The target is large ribosomal subunit protein uL24 from Bacteroidota.

Target sequence: MQQKLHIKVGDTVKVISGEANGQEGTILSIDRKKMRATVEGVKLMKKHQKPSASNPEGGIIEMEAGIHISNLMVVHKGEASRIGRKPNKDGKLVRYSKKSGEEIK

Starting minibinder sequence: SRRERRARDRRFFERVERRAERAMARGASAEEYLEIIQDLIRLGLESDDGRVQKQASRLYQRVLAAKRAAQ

In silico complex, binder last:
Amino acid sequence: MQQKLHIKVGDTVKVISGEANGQEGTILSIDRKKMRATVEGVKLMKKHQKPSASNPEGGIIEMEAGIHISNLMVVHKGEASRIGRKPNKDGKLVRYSKKSGEEIK
Amino acid sequence: SRRERRARDRRFFERVERRAERAMARGASAEEYLEIIQDLIRLGLESDDGRVQKQASRLYQRVLAAKRAAQ
């Protein structure tokens, strides 16, 4: 059974610790093995590729580095809050903001 | 082998590229762009083919811009 995360792709999140503390953005991807998420516009990194036969000029890869999910808090209607889970009318667990009580889709 | 993984990555990138180009040409939903973006992030960070990594990261920036314009 796959563990349920407090976040999902498409969420707006706020970084709550570390170098990027206070920055917000949209989750673009989640790596469940490393428990890290790529957040749009947060921790943009440059990785230099060395030249090789298949890529003789090398290059620079520019992408957001992953942020551990424990450092992310969901922002719902402009407010960062902790997330709970409760059954919906179909019996499926859905997320809700513990601060507002509203469901987060 | 490494050669087989690179060939797989190149073929996968080509499929993702075609999907991305079609989506950008017609205008797609943010949800469809996010699906394409997830694949591009994986290729850009984890591909065994450095040229695929570079191409995926460049296309990722274009698709991200298209997603922003659609919102």
């Amino acid at each position: 059974m796959q563990q349920k995360l407090h976040i999902k792709v498409g969420d707006t999140v706020k970084v709550i610790s570390g170098e990027a503390n206070g920055q917000e953005g949209t989750i673009l991807s989640i790596d469940r093995k490393k428990m890290r998420a790529t957040v749009e516009g947060v921790k943009l990194m440059k990785k230099h590729q060395k030249p090789s036969a298949s890529n003789p000029e090398g290059g620079i890869i520019e992408m957001e580095a992953g942020i551990h999910i424990s450092n992310l808090m969901v922002v719902h209607k402009g407010e960062a809050s902790r997330i709970g889970r409760k059954p919906n009318k179909d019996g499926k667990l859905v997320r809700y903001s513990k601060k507002s009580g509203e469901e987060i889709k | 082998s490494r050669r087989e993984r690179r060939a797989r990555d190149r073929r996968f990138f080509e499929r993702v590229e075609r999907r991305a180009e079609r989506a950008m040409a017609r205008g797609a939903s943010a949800e469809e762009y996010l699906e394409i973006i997830q694949d591009l992030i994986r290729l850009g960070l984890e591909s065994d083919d450095g040229r695929v990594q570079k191409q995926a990261s460049r296309l990722y920036q274009r698709v991200l811009a298209a997603k922003r314009a659609a919102q």

All structures and binding changes here are computed predictions, not laboratory measurements.

## Trial 1: Glu46 and Leu64

Binder Glu46 lies near the like-charged target Asp31, and binder Leu64 rests against target Leu28 and Glu40. Will the target be bound less tightly after mutating glutamate 46 to leucine and leucine 64 to valine?

Prediction: Yes, less tightly, so the starting sequence remains the working design. Leu46 makes no lasting contact, and Val64 loses target Leu28. The shorter reach may cost more than removing the repulsion gains.

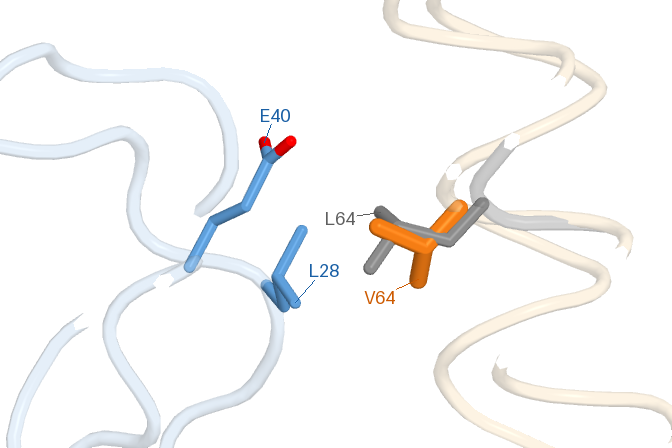
Leucine 64 to valine beside target Leu28 and Glu40, with the old side chain gray, the new orange and target residues blue. These views use one predicted model apiece and draw its polar contacts as dashes; a bond that most other predictions lack is treated as absent in the text.

## Trial 2: Gln53 and Lys67

Binder Gln53 hydrogen-bonds to target Gln49 and touches Ile61, while binder Lys67 forms a salt bridge with target Glu40. Is binding diminished by glutamine 53 to methionine plus lysine 67 to glutamine?

Prediction: Yes, diminished. Met53 still touches target Ile61, but both polar links disappear, and either loss could be responsible.

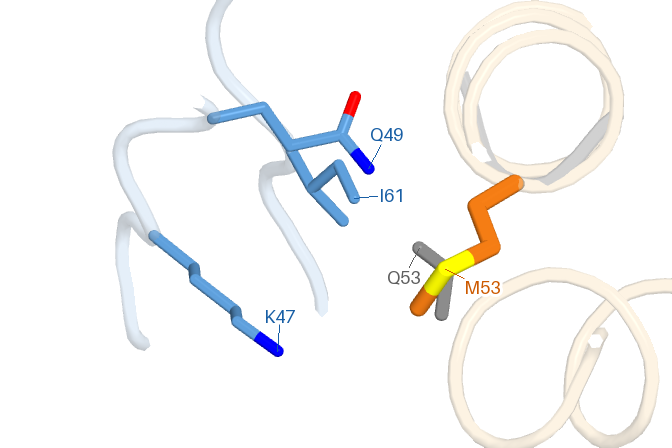
Glutamine 53 to methionine, with target Lys47, Gln49 and Ile61.

## Trial 3: Lys54

In the binder's third helix, Lys54 hydrogen-bonds to target Asn55 and the Gly58 backbone. What verdict describes the binding consequence of lysine 54 to valine?

Prediction: Improvement. Val54 joins the working design. It lies against target Gly59, and binder Ser57 gains contact with target Ile61. Glycine leaves its backbone exposed, which probably suits a compact nonpolar neighbour better than a flexible charged one.

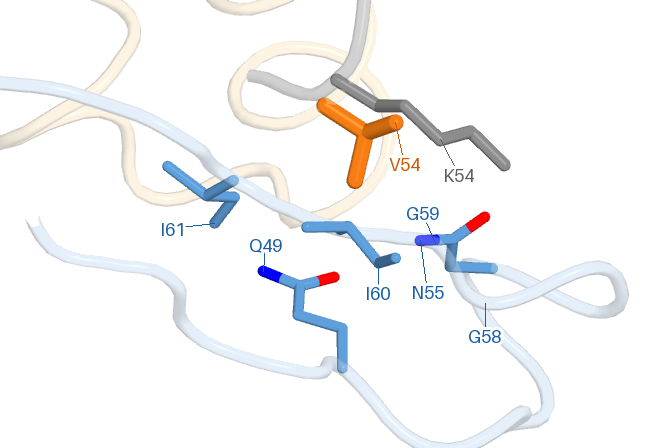
Lysine 54 to valine, with target Asn55, Gly58 and Gly59.

## Trial 4: Arg51 and Lys67

Binder Arg51 touches target Asn55, and binder Lys67 pairs with target Glu40. With arginine 51 to lysine and lysine 67 to phenylalanine, is the design expected to keep, gain or lose binding?

Prediction: Likely to gain binding, and both mutations are carried forward. Lys51 retains its contact, while Phe67 trades the salt bridge for packing against target Thr26 and Leu28. Covering this strand surface with a ring plausibly helps, though neither mutation is tested alone.

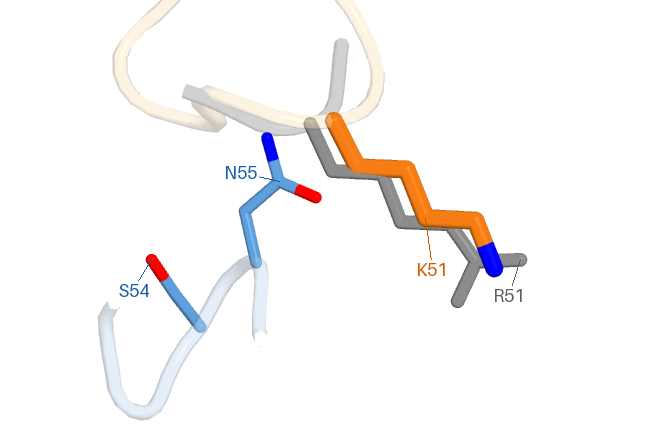
Arginine 51 to lysine, with target Ser54 and Asn55.

## Trial 5: Leu34 and Glu46

In the binder's second helix, Leu34 meets target Val9 and Leu28, and Glu46 sits near target Asp31. Is complex formation favoured or disfavoured by leucine 34 to asparagine with glutamate 46 to lysine?

Prediction: Disfavoured. Asn34 shifts to target Ser29 and hydrogen-bonds to the Ile30 backbone, while Lys46 finds no stable partner. Binder Ile37 and Ile41 both leave target Leu28, suggesting that new polar contacts do not repay the lost hydrophobic cover.

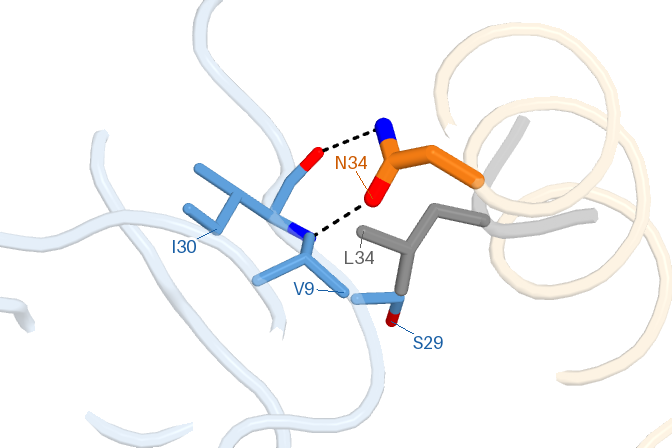
Leucine 34 to asparagine, with target Val9, Ser29 and Ile30 and the old binder overlaid on the new pose.

## Trial 6: Leu64 and Arg68

Binder Leu64 touches target Leu28 and Glu40, and binder Arg68 lies along that glutamate in a salt bridge. Will the target be bound less tightly after leucine 64 to phenylalanine and arginine 68 to lysine?

Prediction: Yes, less tightly. Phe64 keeps the same partners, and Lys68 keeps the bridge without the packing. Binder Ile37 and Ser57 also lose contacts, so either the bulkier ring or the missing arginine may disturb the fit.

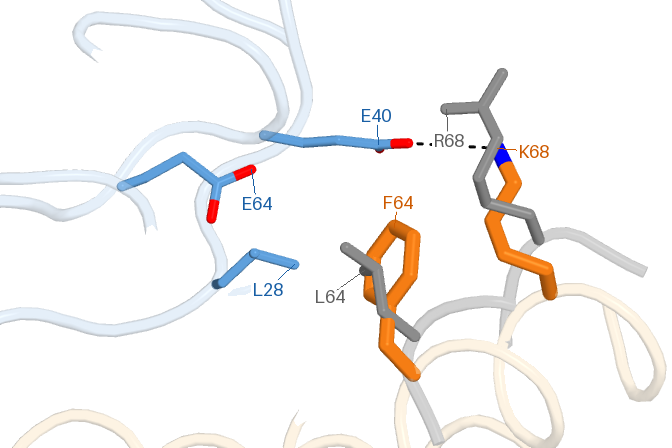
Leucine 64 to phenylalanine and arginine 68 to lysine, with target Leu28, Glu40 and Glu64.

## Trial 7: Gly44 and Glu46

Binder Gly44 only grazes target Ile61 and Met63, and binder Glu46 remains near target Asp31. Is binding diminished by glycine 44 to methionine plus glutamate 46 to asparagine?

Prediction: No; it is enhanced, and both mutations enter the working design. Met44 settles against those two hydrophobic residues, and binder Ile41 gains contact with target Met63. Asn46 removes the like charge without making a steady contact. Filling the gap probably helps, but the two effects cannot be separated.

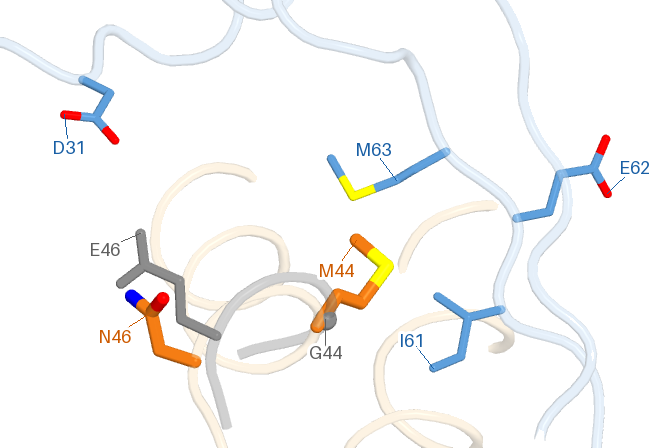
Glycine 44 to methionine and glutamate 46 to asparagine, with target Asp31, Ile61 and Met63.

## Trial 8: Arg6

Arg6, in the binder's first helix, touches target Ser54. What is the binding consequence of arginine 6 to lysine?

Prediction: None. Lys6 hardly reaches the serine, suggesting that this loop contact contributes little. The working design keeps Arg6.

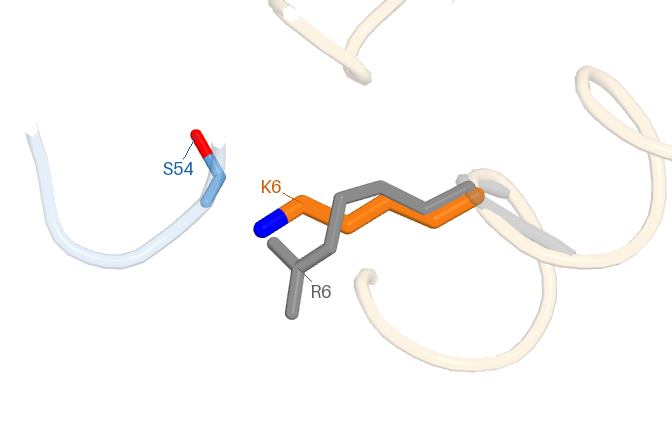
Arginine 6 to lysine, with target Ser54.

## Trial 9: Gly50

The backbone of binder Gly50 hydrogen-bonds to target Asn55. Should the glycine 50 to alanine variant keep, gain or lose binding?

Prediction: Likely to keep it. Ala50 merely brushes target Gln49 and Asn55, so the hydrogen bond seems dispensable and a methyl group tolerable. Gly50 stays.

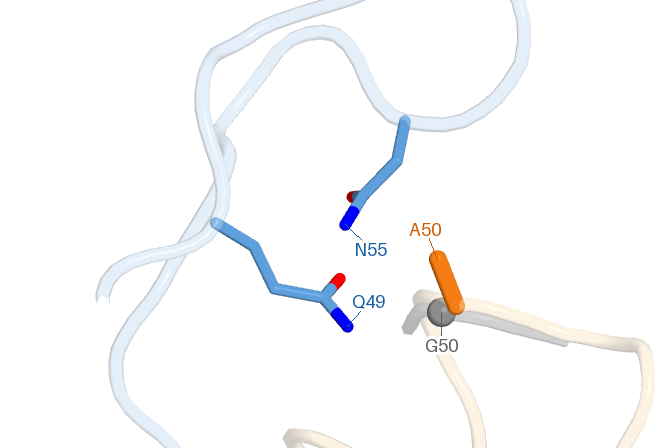
Glycine 50 to alanine, with target Gln49 and Asn55.

## Trial 10: Leu34

Binder Leu34 rests on target Val9 and Leu28. Is complex formation favoured or disfavoured by leucine 34 to phenylalanine?

Prediction: Neither; it is about the same, and Leu34 stays. Phe34 keeps both partners and adds target Gly10 and Thr26. Binder Gln38, Ile41 and Tyr60 give up some packing, which may offset the ring's wider reach.

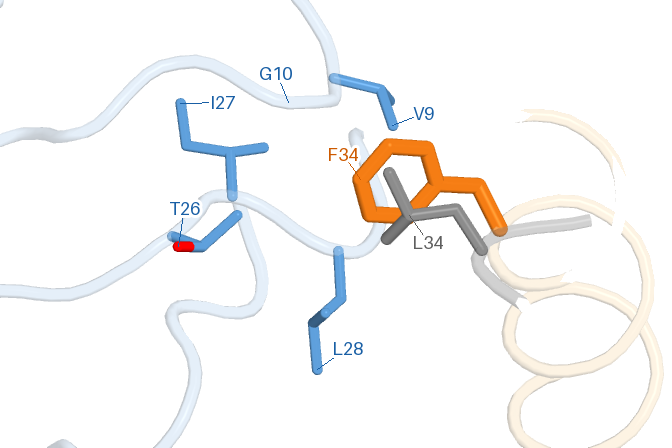
Leucine 34 to phenylalanine, with target Val9, Gly10, Thr26 and Leu28.

## Trial 11: Ile37 and Val54

Binder Ile37 contacts target Leu28, and binder Val54 contacts target Gly59. Will the target be bound less tightly after isoleucine 37 to tyrosine and valine 54 to asparagine?

Prediction: Yes, far less tightly. Tyr37 still touches target Leu28 but may crowd out binder Leu34 and Leu64, which both lose it. Asn54 exchanges its packing for hydrogen bonds to target Gln49 and the Gly58 backbone, possibly another poor trade.

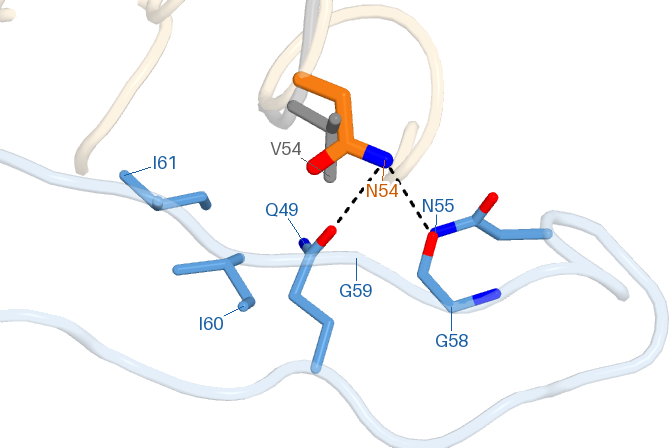
Valine 54 to asparagine, with target Gln49, Gly58 and Gly59.

## Trial 12: Arg6

Binder Arg6 lies against target Ser54. Is binding diminished in the arginine 6 to tyrosine variant?

Prediction: No, it is essentially undiminished. Like lysine, tyrosine only skims the serine, again suggesting a peripheral position. The working design is unchanged.

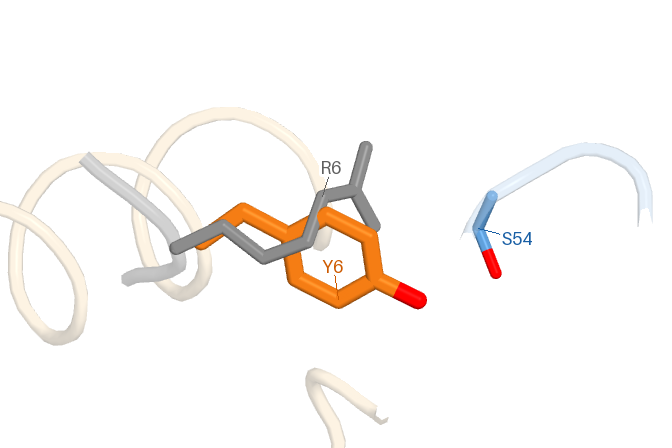
Arginine 6 to tyrosine, with target Ser54.

## Trial 13: Ser57

Binder Ser57 touches target Ile61 and hydrogen-bonds to the Glu62 backbone. Which word sums up the binding consequence of serine 57 to asparagine?

Prediction: None. Asn57 preserves both interactions and adds packing against target Glu62. Contacts lost by binder Met44, Gln53 and Tyr60 may cancel that gain, and Ser57 stays.

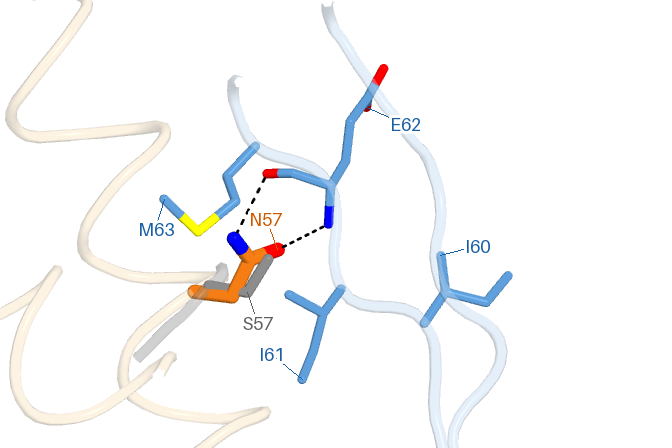
Serine 57 to asparagine, with target Ile61, Glu62 and Met63.

## Trial 14: Gly50 and Tyr60

Binder Gly50 makes a backbone hydrogen bond to target Asn55, while binder Tyr60 spans target Leu28 and Met63 and hydrogen-bonds to target Glu64. With glycine 50 to threonine and tyrosine 60 to valine, is binding likely to be kept, gained or lost?

Prediction: Likely lost, by a wide margin. No reliable arrangement of the complex emerges, so new contacts cannot explain the result. Valine lacks tyrosine's reach and hydroxyl, and threonine may crowd the target's loop, but both explanations are conjecture.

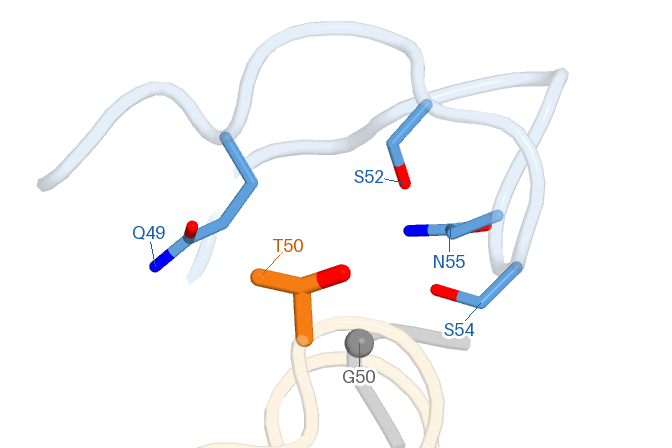
Glycine 50 to threonine, with target Gln49, Ser52, Ser54 and Asn55.

## Trial 15: Arg68

Binder Arg68 both packs against target Glu40 and pairs with its charge. Is complex formation favoured or disfavoured by arginine 68 to isoleucine?

Prediction: Strongly disfavoured. Ile68 touches the glutamate but cannot form a salt bridge, and binder Leu34, Lys51 and Phe67 lose contacts too. This lone mutation suggests that the charge pair helps seat the whole binder.

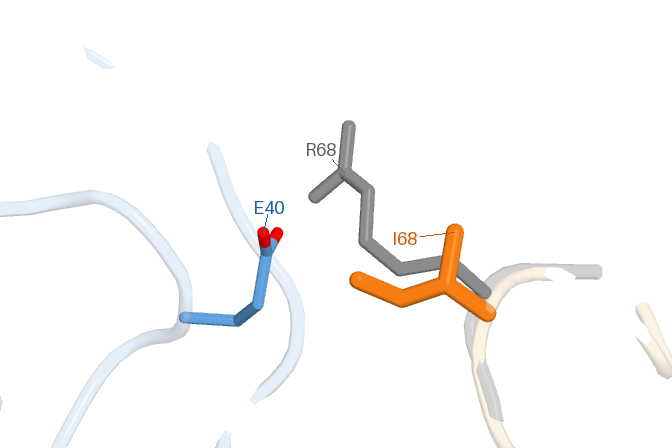
Arginine 68 to isoleucine, with target Glu40.

## Trial 16: Gln38

Binder Gln38 sits against target Val9 and Ser29. Will the target be bound less tightly after glutamine 38 to tyrosine?

Prediction: Yes, less tightly. Tyr38 retains only the serine, and binder Leu34 and Phe67 slip off target Leu28. The ring may be too bulky to let its neighbours pack closely.

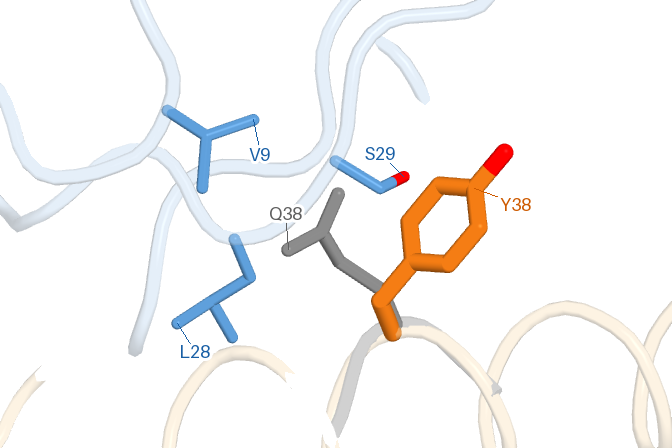
Glutamine 38 to tyrosine, with target Val9, Leu28 and Ser29.

## Trial 17: Val54 and Arg68

Binder Val54 rests on target Gly59, and binder Arg68 bridges to target Glu40. Is binding diminished by valine 54 to arginine plus arginine 68 to tyrosine?

Prediction: Yes, greatly diminished. Arg54 hydrogen-bonds to target Asn55 and the Gly58 backbone and forms a salt bridge with target Glu57. Tyr68 hydrogen-bonds to target Thr26 and Glu40. These links apparently cannot replace the valine's packing and the original charge pair, though each mutation's share is unknown.

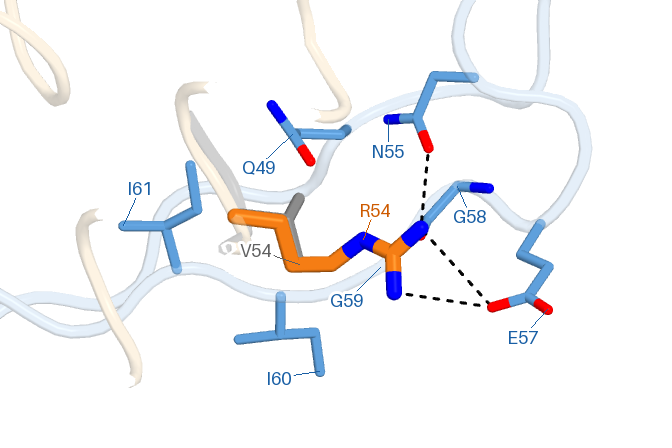
Valine 54 to arginine, with target Asn55, Glu57, Gly58 and Gly59.

## What does this target want from a binder?

The best design is the working design from trial 7, predicted to bind far better than the start. It carries glycine 44 to methionine, glutamate 46 to asparagine, arginine 51 to lysine, lysine 54 to valine and lysine 67 to phenylalanine.

Final sequence: SRRERRARDRRFFERVERRAERAMARGASAEEYLEIIQDLIRLMLNSDDGKVQVQASRLYQRVLAAFRAAQ

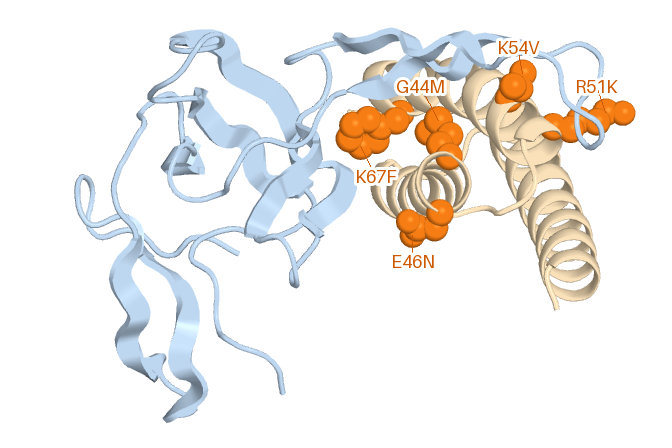
The final complex, with the target pale blue, the binder pale orange and side chains that differ from the start as orange spheres.

The predictions favour hydrophobic cover over two target patches. Binder Leu34, Ile37, Leu64 and Phe67 surround target Leu28, while binder Ile41, Met44 and Leu45 cover the patch formed by target Ile61 and Met63. Binder Tyr60 spans both. The clearest single-mutation evidence supports compact, nonpolar valine at binder position 54, against target Gly59, and arginine at 68, paired with target Glu40. Binder Gln53, Ser57 and Gln61 add hydrogen bonds to the target's strands.

Binder position 6 appears tolerant, as do 34 to phenylalanine, 50 to alanine and 57 to asparagine. The predictions argue against tyrosine at 38 and against removing the charge at 68. Paired mutations also caution, less directly, against a polar residue at 34, tyrosine at 37 and shorter side chains at 60 or 64. Overall, they favour preserving close nonpolar packing over trading it for extra hydrogen bonds.